The target is a PilZ domain-containing protein from an Anaerolineales bacterium.

Target sequence: MSTQRKEPRKKLMAFTPVYDLRHKTLLGFVSDLTMKGAMVIGEKSVEVEKHFILGIEFPEAPPTMSATRIVVPARVAWCRQEEGPQNFNIGFEFTEVSAENGAVVEAVLARYQFRSVLDKSDLES

Starting nanobody, numbered sequentially along the chain: QVQLVESGGGLVQTGDSLRLSCAASGRKISSLEMGWFRQAPGKERELVAAILIADGVTYYADFAKGRFTISRDNAKNMLYLRMSSLKPEDTAVYYCAALVYLENDENDGVRLYWGQGTQVTVSS

Here is the predicted structure of the unmutated complex.
């Protein structure tokens, strides 16, 4: 047991798809999430400053909430191509977070971690 | 530098079982976060099942729970999806996907790799 590294361990959140709900397309998968925005890894670039209505589907429901999906308006803050095959990191800033959506995100973050924020030593054990 | 090749799709009848395979190369699958996704005509690509590096924990979409099983064979570098009690609504192209996490002092990166997909068609 390794309790001195950090707080009690959170469950790792699996693949979390992010959809462009207006065009009914998959933008990619959450690589990081905060109360104010999300990083998304996807196959295609997006225009910086473009606005989206995002659907984010959490594969596992937080125990305190019934919702497994949020619908949140967002603006592309940045988009960067990674090396290798069709890989783009997209930084979204949520432009409005309702109390309901905020509660879902908070519950997810309290119980789960996304891989991009994990301590590397926890992954290697 | 990960390559993924799916196989095992085909035409089956309602109630049948089918096993999909994904051959990975370039990295050991024991070091990858991997999953199966599907896309039906006119619909968005959706998660079916995932298996995590840390402790092999699996996740399933609601429609897959109780019917589908994700597994891996580290010695053969293969990911599998066993599908049972198939229904016409399971008709889709099924994709194997991998996330590779890259280490960097300033920017931990992530790379997303997809296979070409394998068609599953379930007739009534």
């Amino acid at each position: 047991m390794s309790t001195q590294r950090k707080e009690p361990r959170k469950k790792l959140m699996a693949f979390t798809p992010v959809y462009d709900l207006r065009h009914k397309t998959l933008l990619g998968f959450v690589s990081d999430l905060t109360m104010k925005g999300a990083m998304v890894i996807g196959e295609k670039s997006v225009e910086v400053e473009k606005h989206f209505i995002l659907g984010i589907e959490f594969p596992e429901a937080p125990p305190t909430m019934s919702a497994t999906r949020i619908v949140v308006p967002a603006r592309v803050a940045w988009c960067r191509q990674e090396e290798g095959p069709q890989n783009f990191n997209i930084g979204f800033e949520f432009t409005e977070v309702s109390a309901e959506n905020g509660a879902v995100v908070e519950a997810v973050l309290a119980r789960y971690q996304f891989r991009s924020v994990l301590d590397k030593s926890d992954l290697e054990s | 530098q990960v390559q993924l090749v799916e196989s095992g799709g085909g035409l089956v009848q309602t109630g049948d079982s089918l096993r999909l395979s994904c051959a990975a190369s370039g990295r050991k699958i024991s070091s990858l976060e991997m999953g199966w996704f599907r896309q039906a005509p006119g619909k968005e690509r959706e998660l079916v099942a995932a298996i995590l590096i840390a402790d092999g924990v699996t996740y399933y979409a609601d429609f897959a729970k109780g019917r589908f099983t994700i597994s891996r064979d580290n010695a053969k570098n293969m990911l599998y999806l066993r599908m049972s009690s198939l229904k016409p609504e399971d008709t889709a192209v099924y994709y194997c996907a991998a996330l590779v996490y890259l280490e960097n002092d300033e920017n931990d990166g992530v790379r997303l790799y997809w296979g070409q997909g394998t068609q599953v068609t379930v007739s009534s």

Every structure and binding outcome here is a computed prediction, with no experiment behind it.

Does A97Y+E103K+R111S disrupt the binder's association with the target? In the binder's CDR3, A97 rests on target F15, R111 forms a salt bridge with target E82, and E103 has no lasting contact.

Prediction: Yes, association is severely disrupted. No reliable bound arrangement emerges. Tyrosine may crowd F15, and serine cannot keep the salt bridge, but this step does not separate the causes. The starting design remains the parent sequence, on which the next step builds.

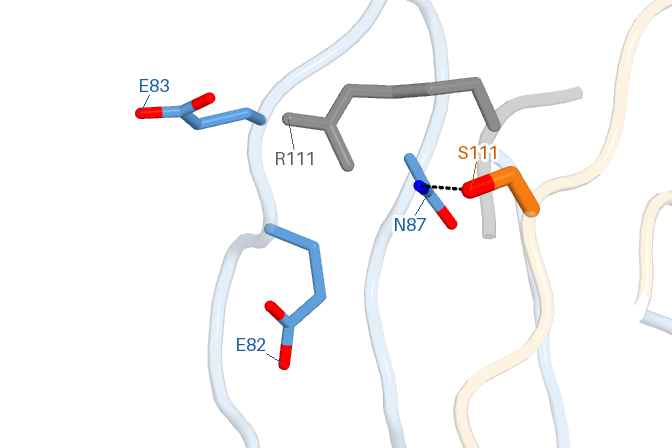
R111S near target E82, E83 and N87, with the old side chain gray, the new one orange and target residues blue. In every panel, a dashed line is a polar contact in that particular model; only those that persist from model to model count as bonds in the text.

Is it true that E33N+V100R+R111H would leave binding unaffected? E33 in CDR1 grazes target A14 and F15. In CDR3, V100 has no stable partner and R111 pairs with target E82.

Prediction: No, binding would rise. N33 settles against target A14, while H111 hydrogen-bonds to target E83 and R100 just reaches it. Together these plausibly outweigh the lost salt bridge. This variant becomes the parent sequence.

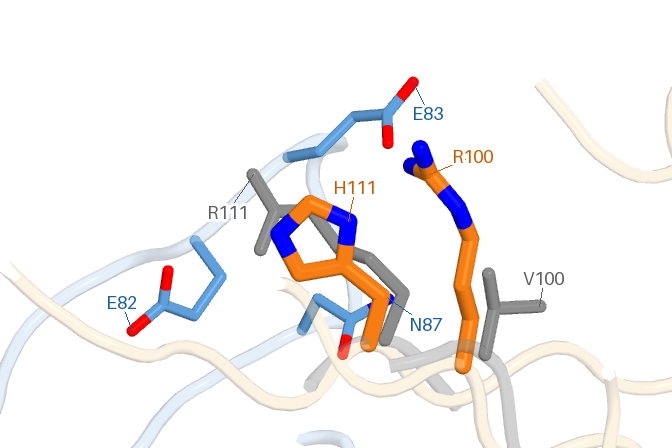
R111H and V100R beside target E82, E83 and N87.

How would you describe the impact of L99I on binding? L99 in CDR3 lies against target F15.

Prediction: Negligible, most likely. Isoleucine, equally large and similarly hydrophobic, meets the same ring. The parent sequence keeps L99.

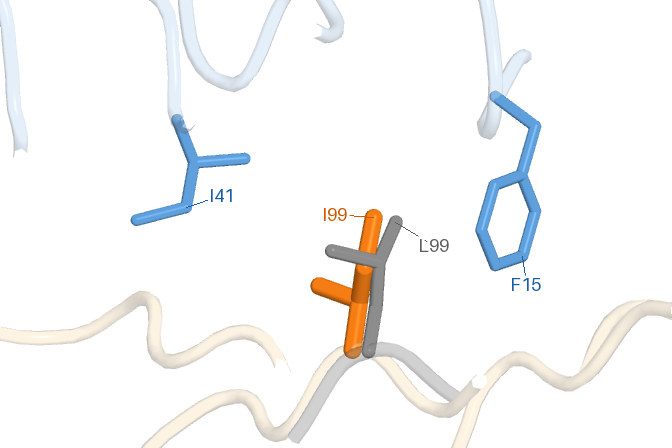
L99I with target F15 and I41.

Suppose we introduce Y59S+L99V+L112A. What happens to binding? Y59 in CDR2 touches target P59 and hydrogen-bonds to the backbone of target A14. In CDR3, L99 meets target F15, while L112 covers target F29, I41 and G42 and makes a backbone hydrogen bond to target N87.

Prediction: Binding decreases sharply. The binder has no convincing placement. All three side chains shrink, probably stripping away too much nonpolar contact.

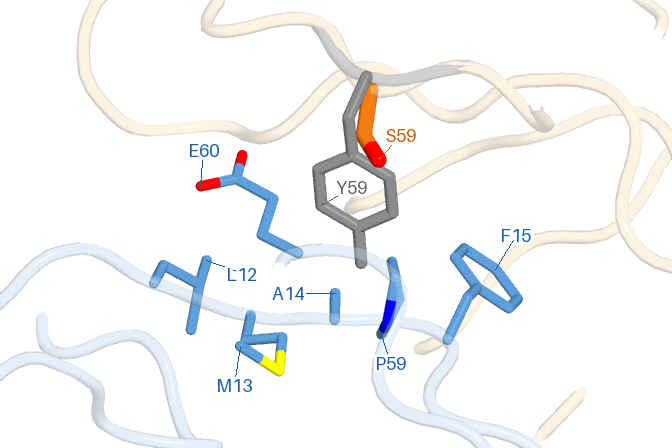
Y59S overlaid on the parent's pose, near target A14, P59 and E60.

How would you characterise the impact of Y59W+G109L+Y113F on the bound state? Y59 bonds to target A14's backbone and touches target P59. In CDR3, G109 brushes target R115 and Y113 has no regular contact.

Prediction: The bound state is destabilised. W59 bonds to target P59's backbone instead, L109 meets target E82 and N89, and F113 stays unengaged. The relocated bond, or an oily leucine among polar residues, may be the cost.

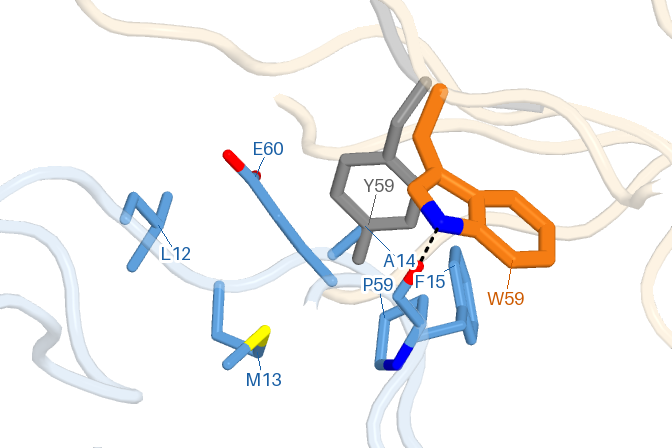
Y59W alongside target A14, P59 and E60.

Is G35P+L99R+D108L harmful or helpful? G35 in CDR1 skims target F15, on which L99 rests, and D108 in CDR3 lightly touches target R115.

Prediction: Very harmful, apparently. No dependable complex forms. Arginine could bury a charge beside F15, and proline could distort the binder's backbone.

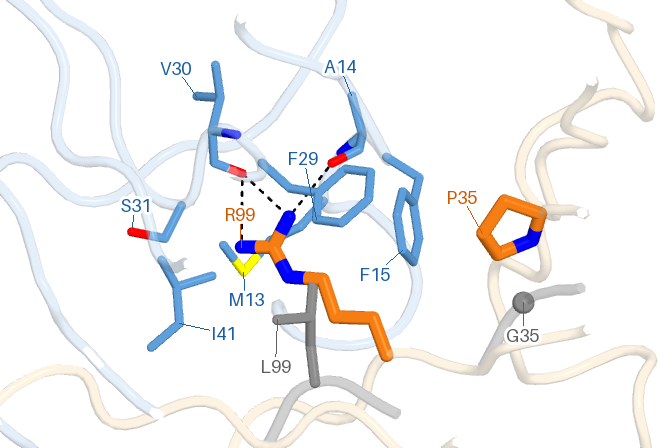
L99R and G35P around target F15, F29 and I41.

Does N33T disrupt association with the target? In the parent sequence, still that of the second step, N33 sits against target A14.

Prediction: No, association is promoted. T33 now leans on target F15, where its methyl group probably suits the aromatic ring. Elsewhere, binder Y101 gains target L12 but loses a hydrogen bond to target F114, binder V110 leaves target I41, and binder D108 nears the like-charged target E82. The replacement is carried forward.

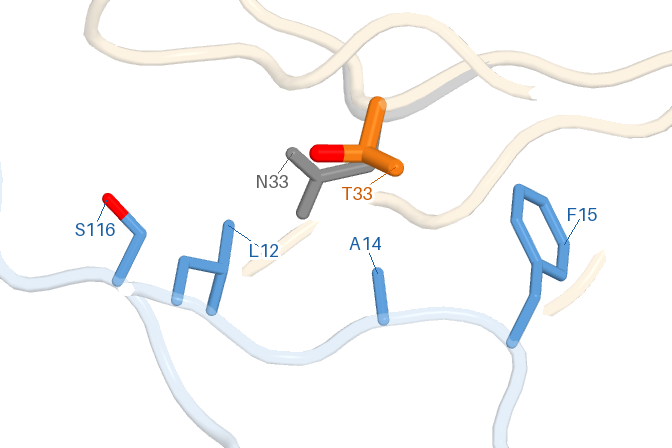
N33T among target L12, A14, F15 and S116.

Is it true that I53W+A54S+E103R would leave binding unaffected? In CDR2, I53 rests on target L118 and A54 grazes it. E103 only just reaches target K120.

Prediction: No, binding would rise. W53 spreads across target S116, V117 and L118, R103 lies against target L123, and S54 has no firm contact. The broad ring and long arginine chain plausibly cover this stretch better, though neither is tested alone. All three join the parent sequence.

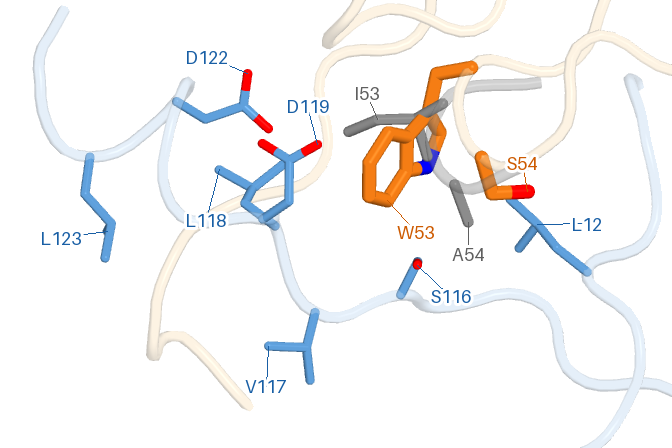
I53W and A54S facing target S116, V117 and L118.

How would you describe the impact of S31T+M34L+L99I on binding? In the binder's CDR1, S31 brushes target L118 and D122, and M34 brushes target F15, the partner of L99.

Prediction: Strongly negative, most likely. The new residues keep similar contacts, though binder E44 loses target Y19. That hardly explains so large a drop. Since L99I was neutral earlier, suspicion falls on the CDR1 replacements or the combination.

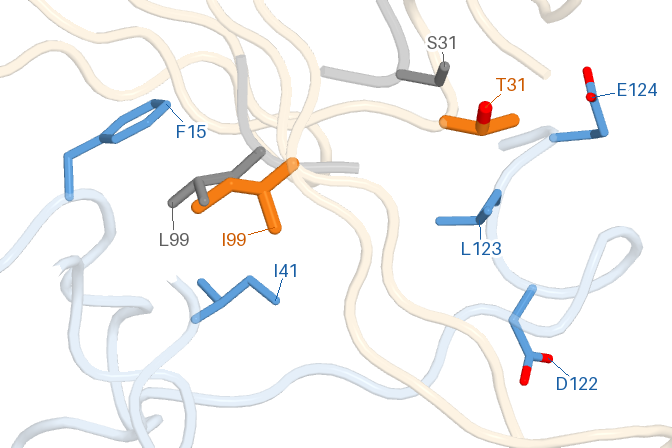
L99I and S31T with target F15, I41 and D122.

What happens to binding if we introduce L52I+G109S+Y113M? L52 in CDR2 spans target L12 and A14, while G109 and Y113 graze target R115 and E83, respectively.

Prediction: Binding decreases. I52 keeps only target L12, S109 skims target E82, and M113 has no lasting partner. Binder E44, Y59 and L112 also lose some packing. Isoleucine's earlier branch point may fit this patch less well.

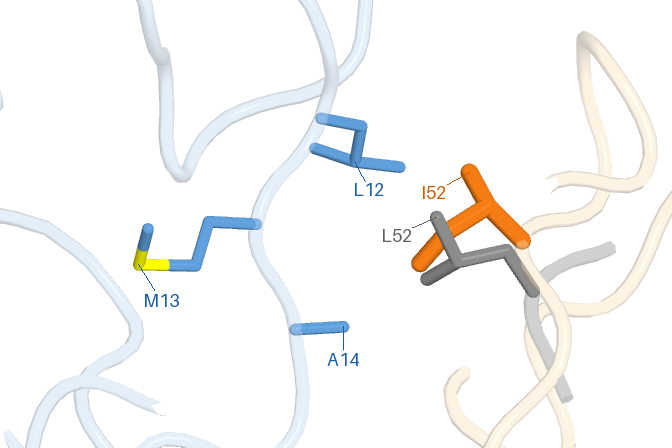
L52I next to target L12, M13 and A14.

How would you characterise the impact of R27T on the bound state? R27 in CDR1 makes only glancing contact with target L118 and D122.

Prediction: The bound state is destabilised. T27 loses touch with the target, and binder Y59 and R103 come away from target A14 and L123, respectively. Arginine may offer a useful attraction to acidic D122 even without a salt bridge.

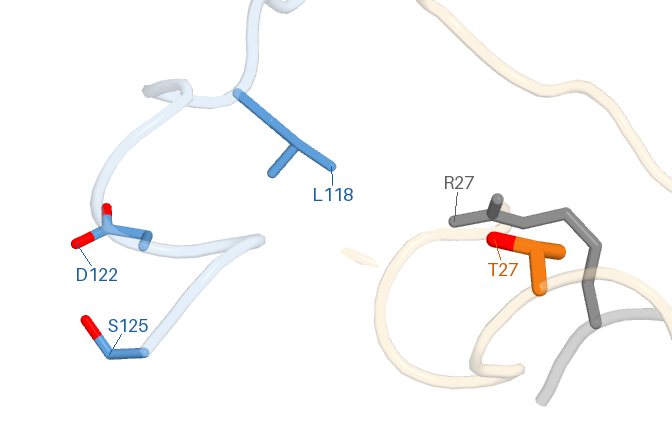
R27T near target L118, D122 and S125.

Is A98S+R100S+L102F harmful or helpful? Within CDR3, A98 grazes target F15, L102 grazes target S116, and R100 now forms a salt bridge with target E83.

Prediction: Very harmful, apparently. S100 gives up the bridge, S98 still skims F15, and F102 brushes target E82. The binder shifts, bringing its T33 and W53 onto target M13 while losing packing elsewhere. The missing charge pair may have held the original orientation.

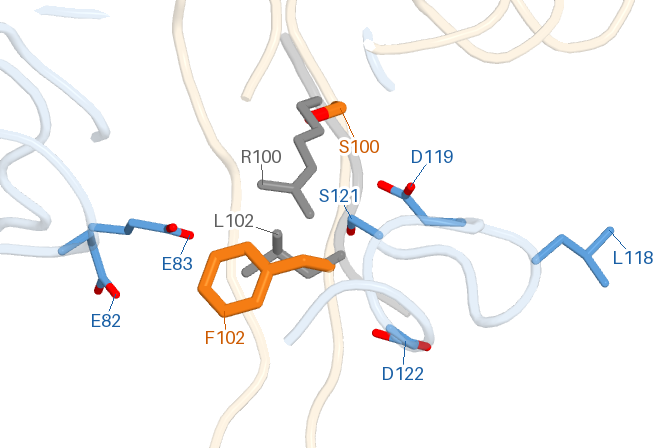
L102F and R100S with target E82, E83 and L118.

Does K28S+S31K+T33L disrupt association with the target? In the binder's CDR1, K28 has no stable contact, S31 skims target L118 and D122, and T33 rests on target F15.

Prediction: Yes, association is disrupted. S28 stays free and K31 meets target D122, but L33 sits on target A14 instead of F15, and binder Y59 loses A14. Leucine may be too large for the space that threonine fills.

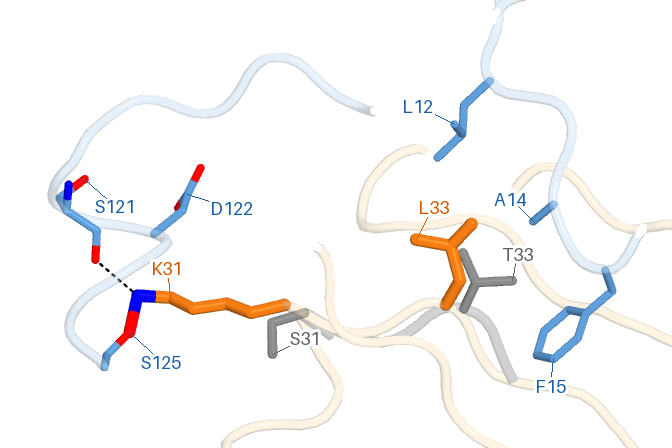
T33L and S31K beside target A14, F15 and D122.

Is it true that A98I+L102V+E106P would leave binding unaffected? A98 and L102 lightly touch target F15 and S116, respectively, and E106, also in CDR3, makes a backbone hydrogen bond to target R115.

Prediction: No, binding would drop steeply. The binder cannot be placed with confidence. Proline restricts the backbone and lacks an amide hydrogen, so it may reshape the loop, as may extra bulk at position 98.

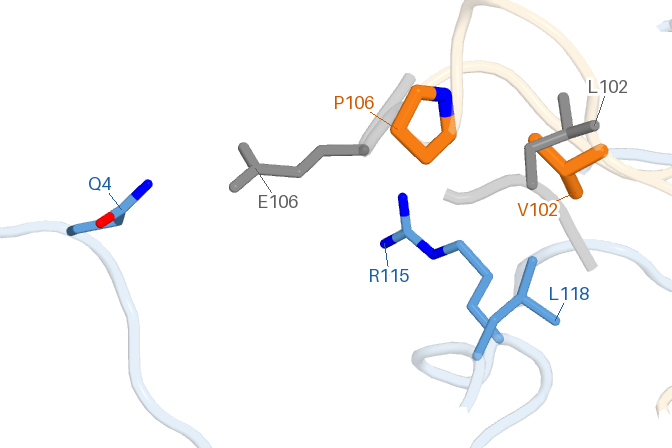
L102V and E106P overlaid on the parent's pose, near target Q4, R115 and L118.

How would you describe the impact of Y101L on binding? Y101 in CDR3 nestles among target L12, R115, S116 and L118.

Prediction: Strongly negative, most likely. L101 merely grazes target F114 and S116, and binder R103 loses target L123. This lone replacement suggests that hydrophobicity is not enough: the site seems to need tyrosine's reach and flat ring.

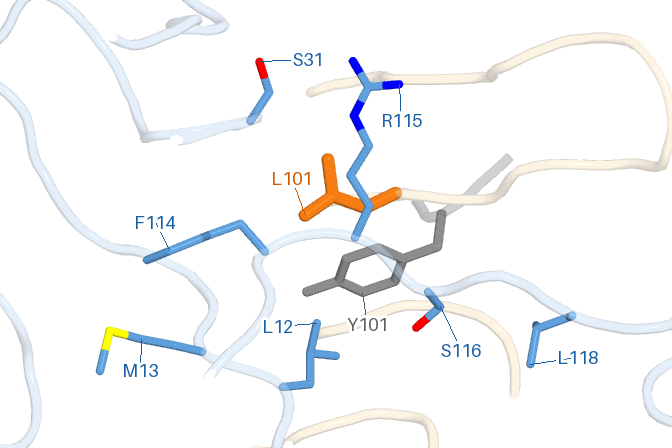
Y101L amid target L12, F114, R115, S116 and L118.

Suppose we introduce R103K+V110Y+Y113F. What happens to binding? In CDR3, R103 lies on target L123, V110 contacts target S31 and I41, and Y113 brushes target E83.

Prediction: Binding decreases greatly. Y110 keeps valine's partners and adds a hydrogen bond to target F114's backbone, but K103 only skims target V117 and D122, and F113 grazes target N87. Binder Y101 loses target L12. The larger ring may displace its neighbours, and lysine may be a poor stand-in for arginine.

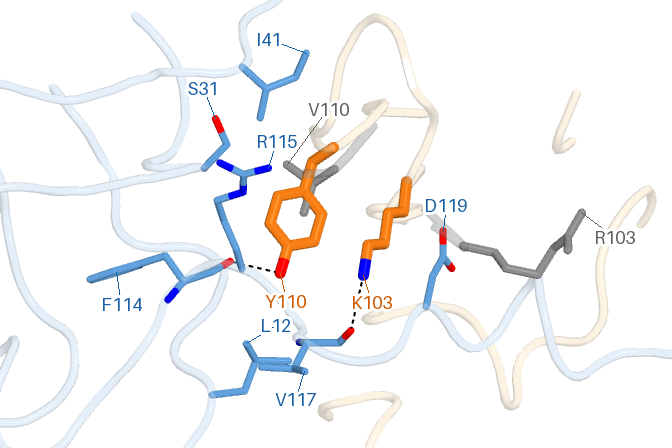
V110Y and R103K with target S31, I41, F114 and V117.

How would you characterise the impact of M34I+L52V+L99I on the bound state? M34 grazes target F15, L99 presses on it, and L52 covers target L12 and A14.

Prediction: The bound state is destabilised. I34 still grazes F15 and I99 adds target I41, but V52 loses A14. Binder W53 slips off target S116 and L118, while binder R27 and K28 gain hydrogen bonds to the target's backbone. Looser CDR2 packing probably outweighs the gains.

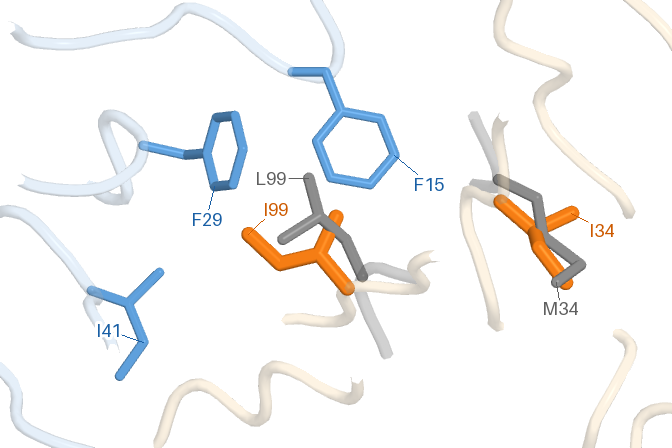
L99I and M34I around target F15, F29 and I41.

Is S31D+R103G+N107K harmful or helpful? Binder S31 skims target L118 and D122, R103 rests on target L123, and N107 in CDR3 brushes target N89.

Prediction: Harmful, apparently. None of the new residues holds a contact, the binder shifts, and its W53 loses target S116. Glycine has no side chain to offer L123, and aspartate may repel D122. The parent sequence is unchanged.

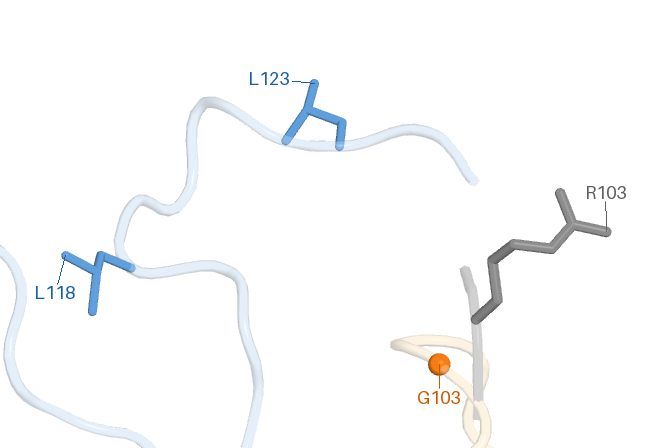
R103G near target L118 and L123.

The best design comes from the eighth step. It carries E33T+I53W+A54S+V100R+E103R+R111H and is predicted to bind far better than the start, with moderate confidence in its modelled interface.

Final sequence: QVQLVESGGGLVQTGDSLRLSCAASGRKISSLTMGWFRQAPGKERELVAAILWSDGVTYYADFAKGRFTISRDNAKNMLYLRMSSLKPEDTAVYYCAALRYLRNDENDGVHLYWGQGTQVTVSS

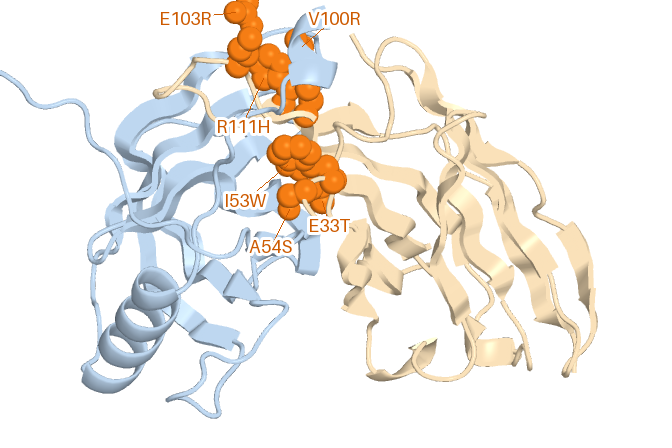
The final complex, with the target pale blue, the binder pale orange and side chains that differ from the start as orange spheres.

The predictions favor a snug, largely nonpolar cover for target F15, F29 and I41, supplied by binder T33, F37, A50, A97, L99, V110, L112 and W114. Single replacements give the clearest support for compact threonine at 33, tyrosine at 101 and arginine at 27, while position 99 accepts leucine or, taken alone, isoleucine.

Grouped replacements suggest keeping binder L52 and Y59 against target A14, a broad ring at 53 over target S116 to L118, and arginine at 103 against target L123. Acidic target E83 appears to suit a positive charge at binder position 100 and a hydrogen-bonding partner at 111. With the same caution about shared blame, the predictions favor avoiding charge or extra bulk around target F15, smaller side chains at binder positions 52, 59 and 112, and proline at binder positions 35 and 106.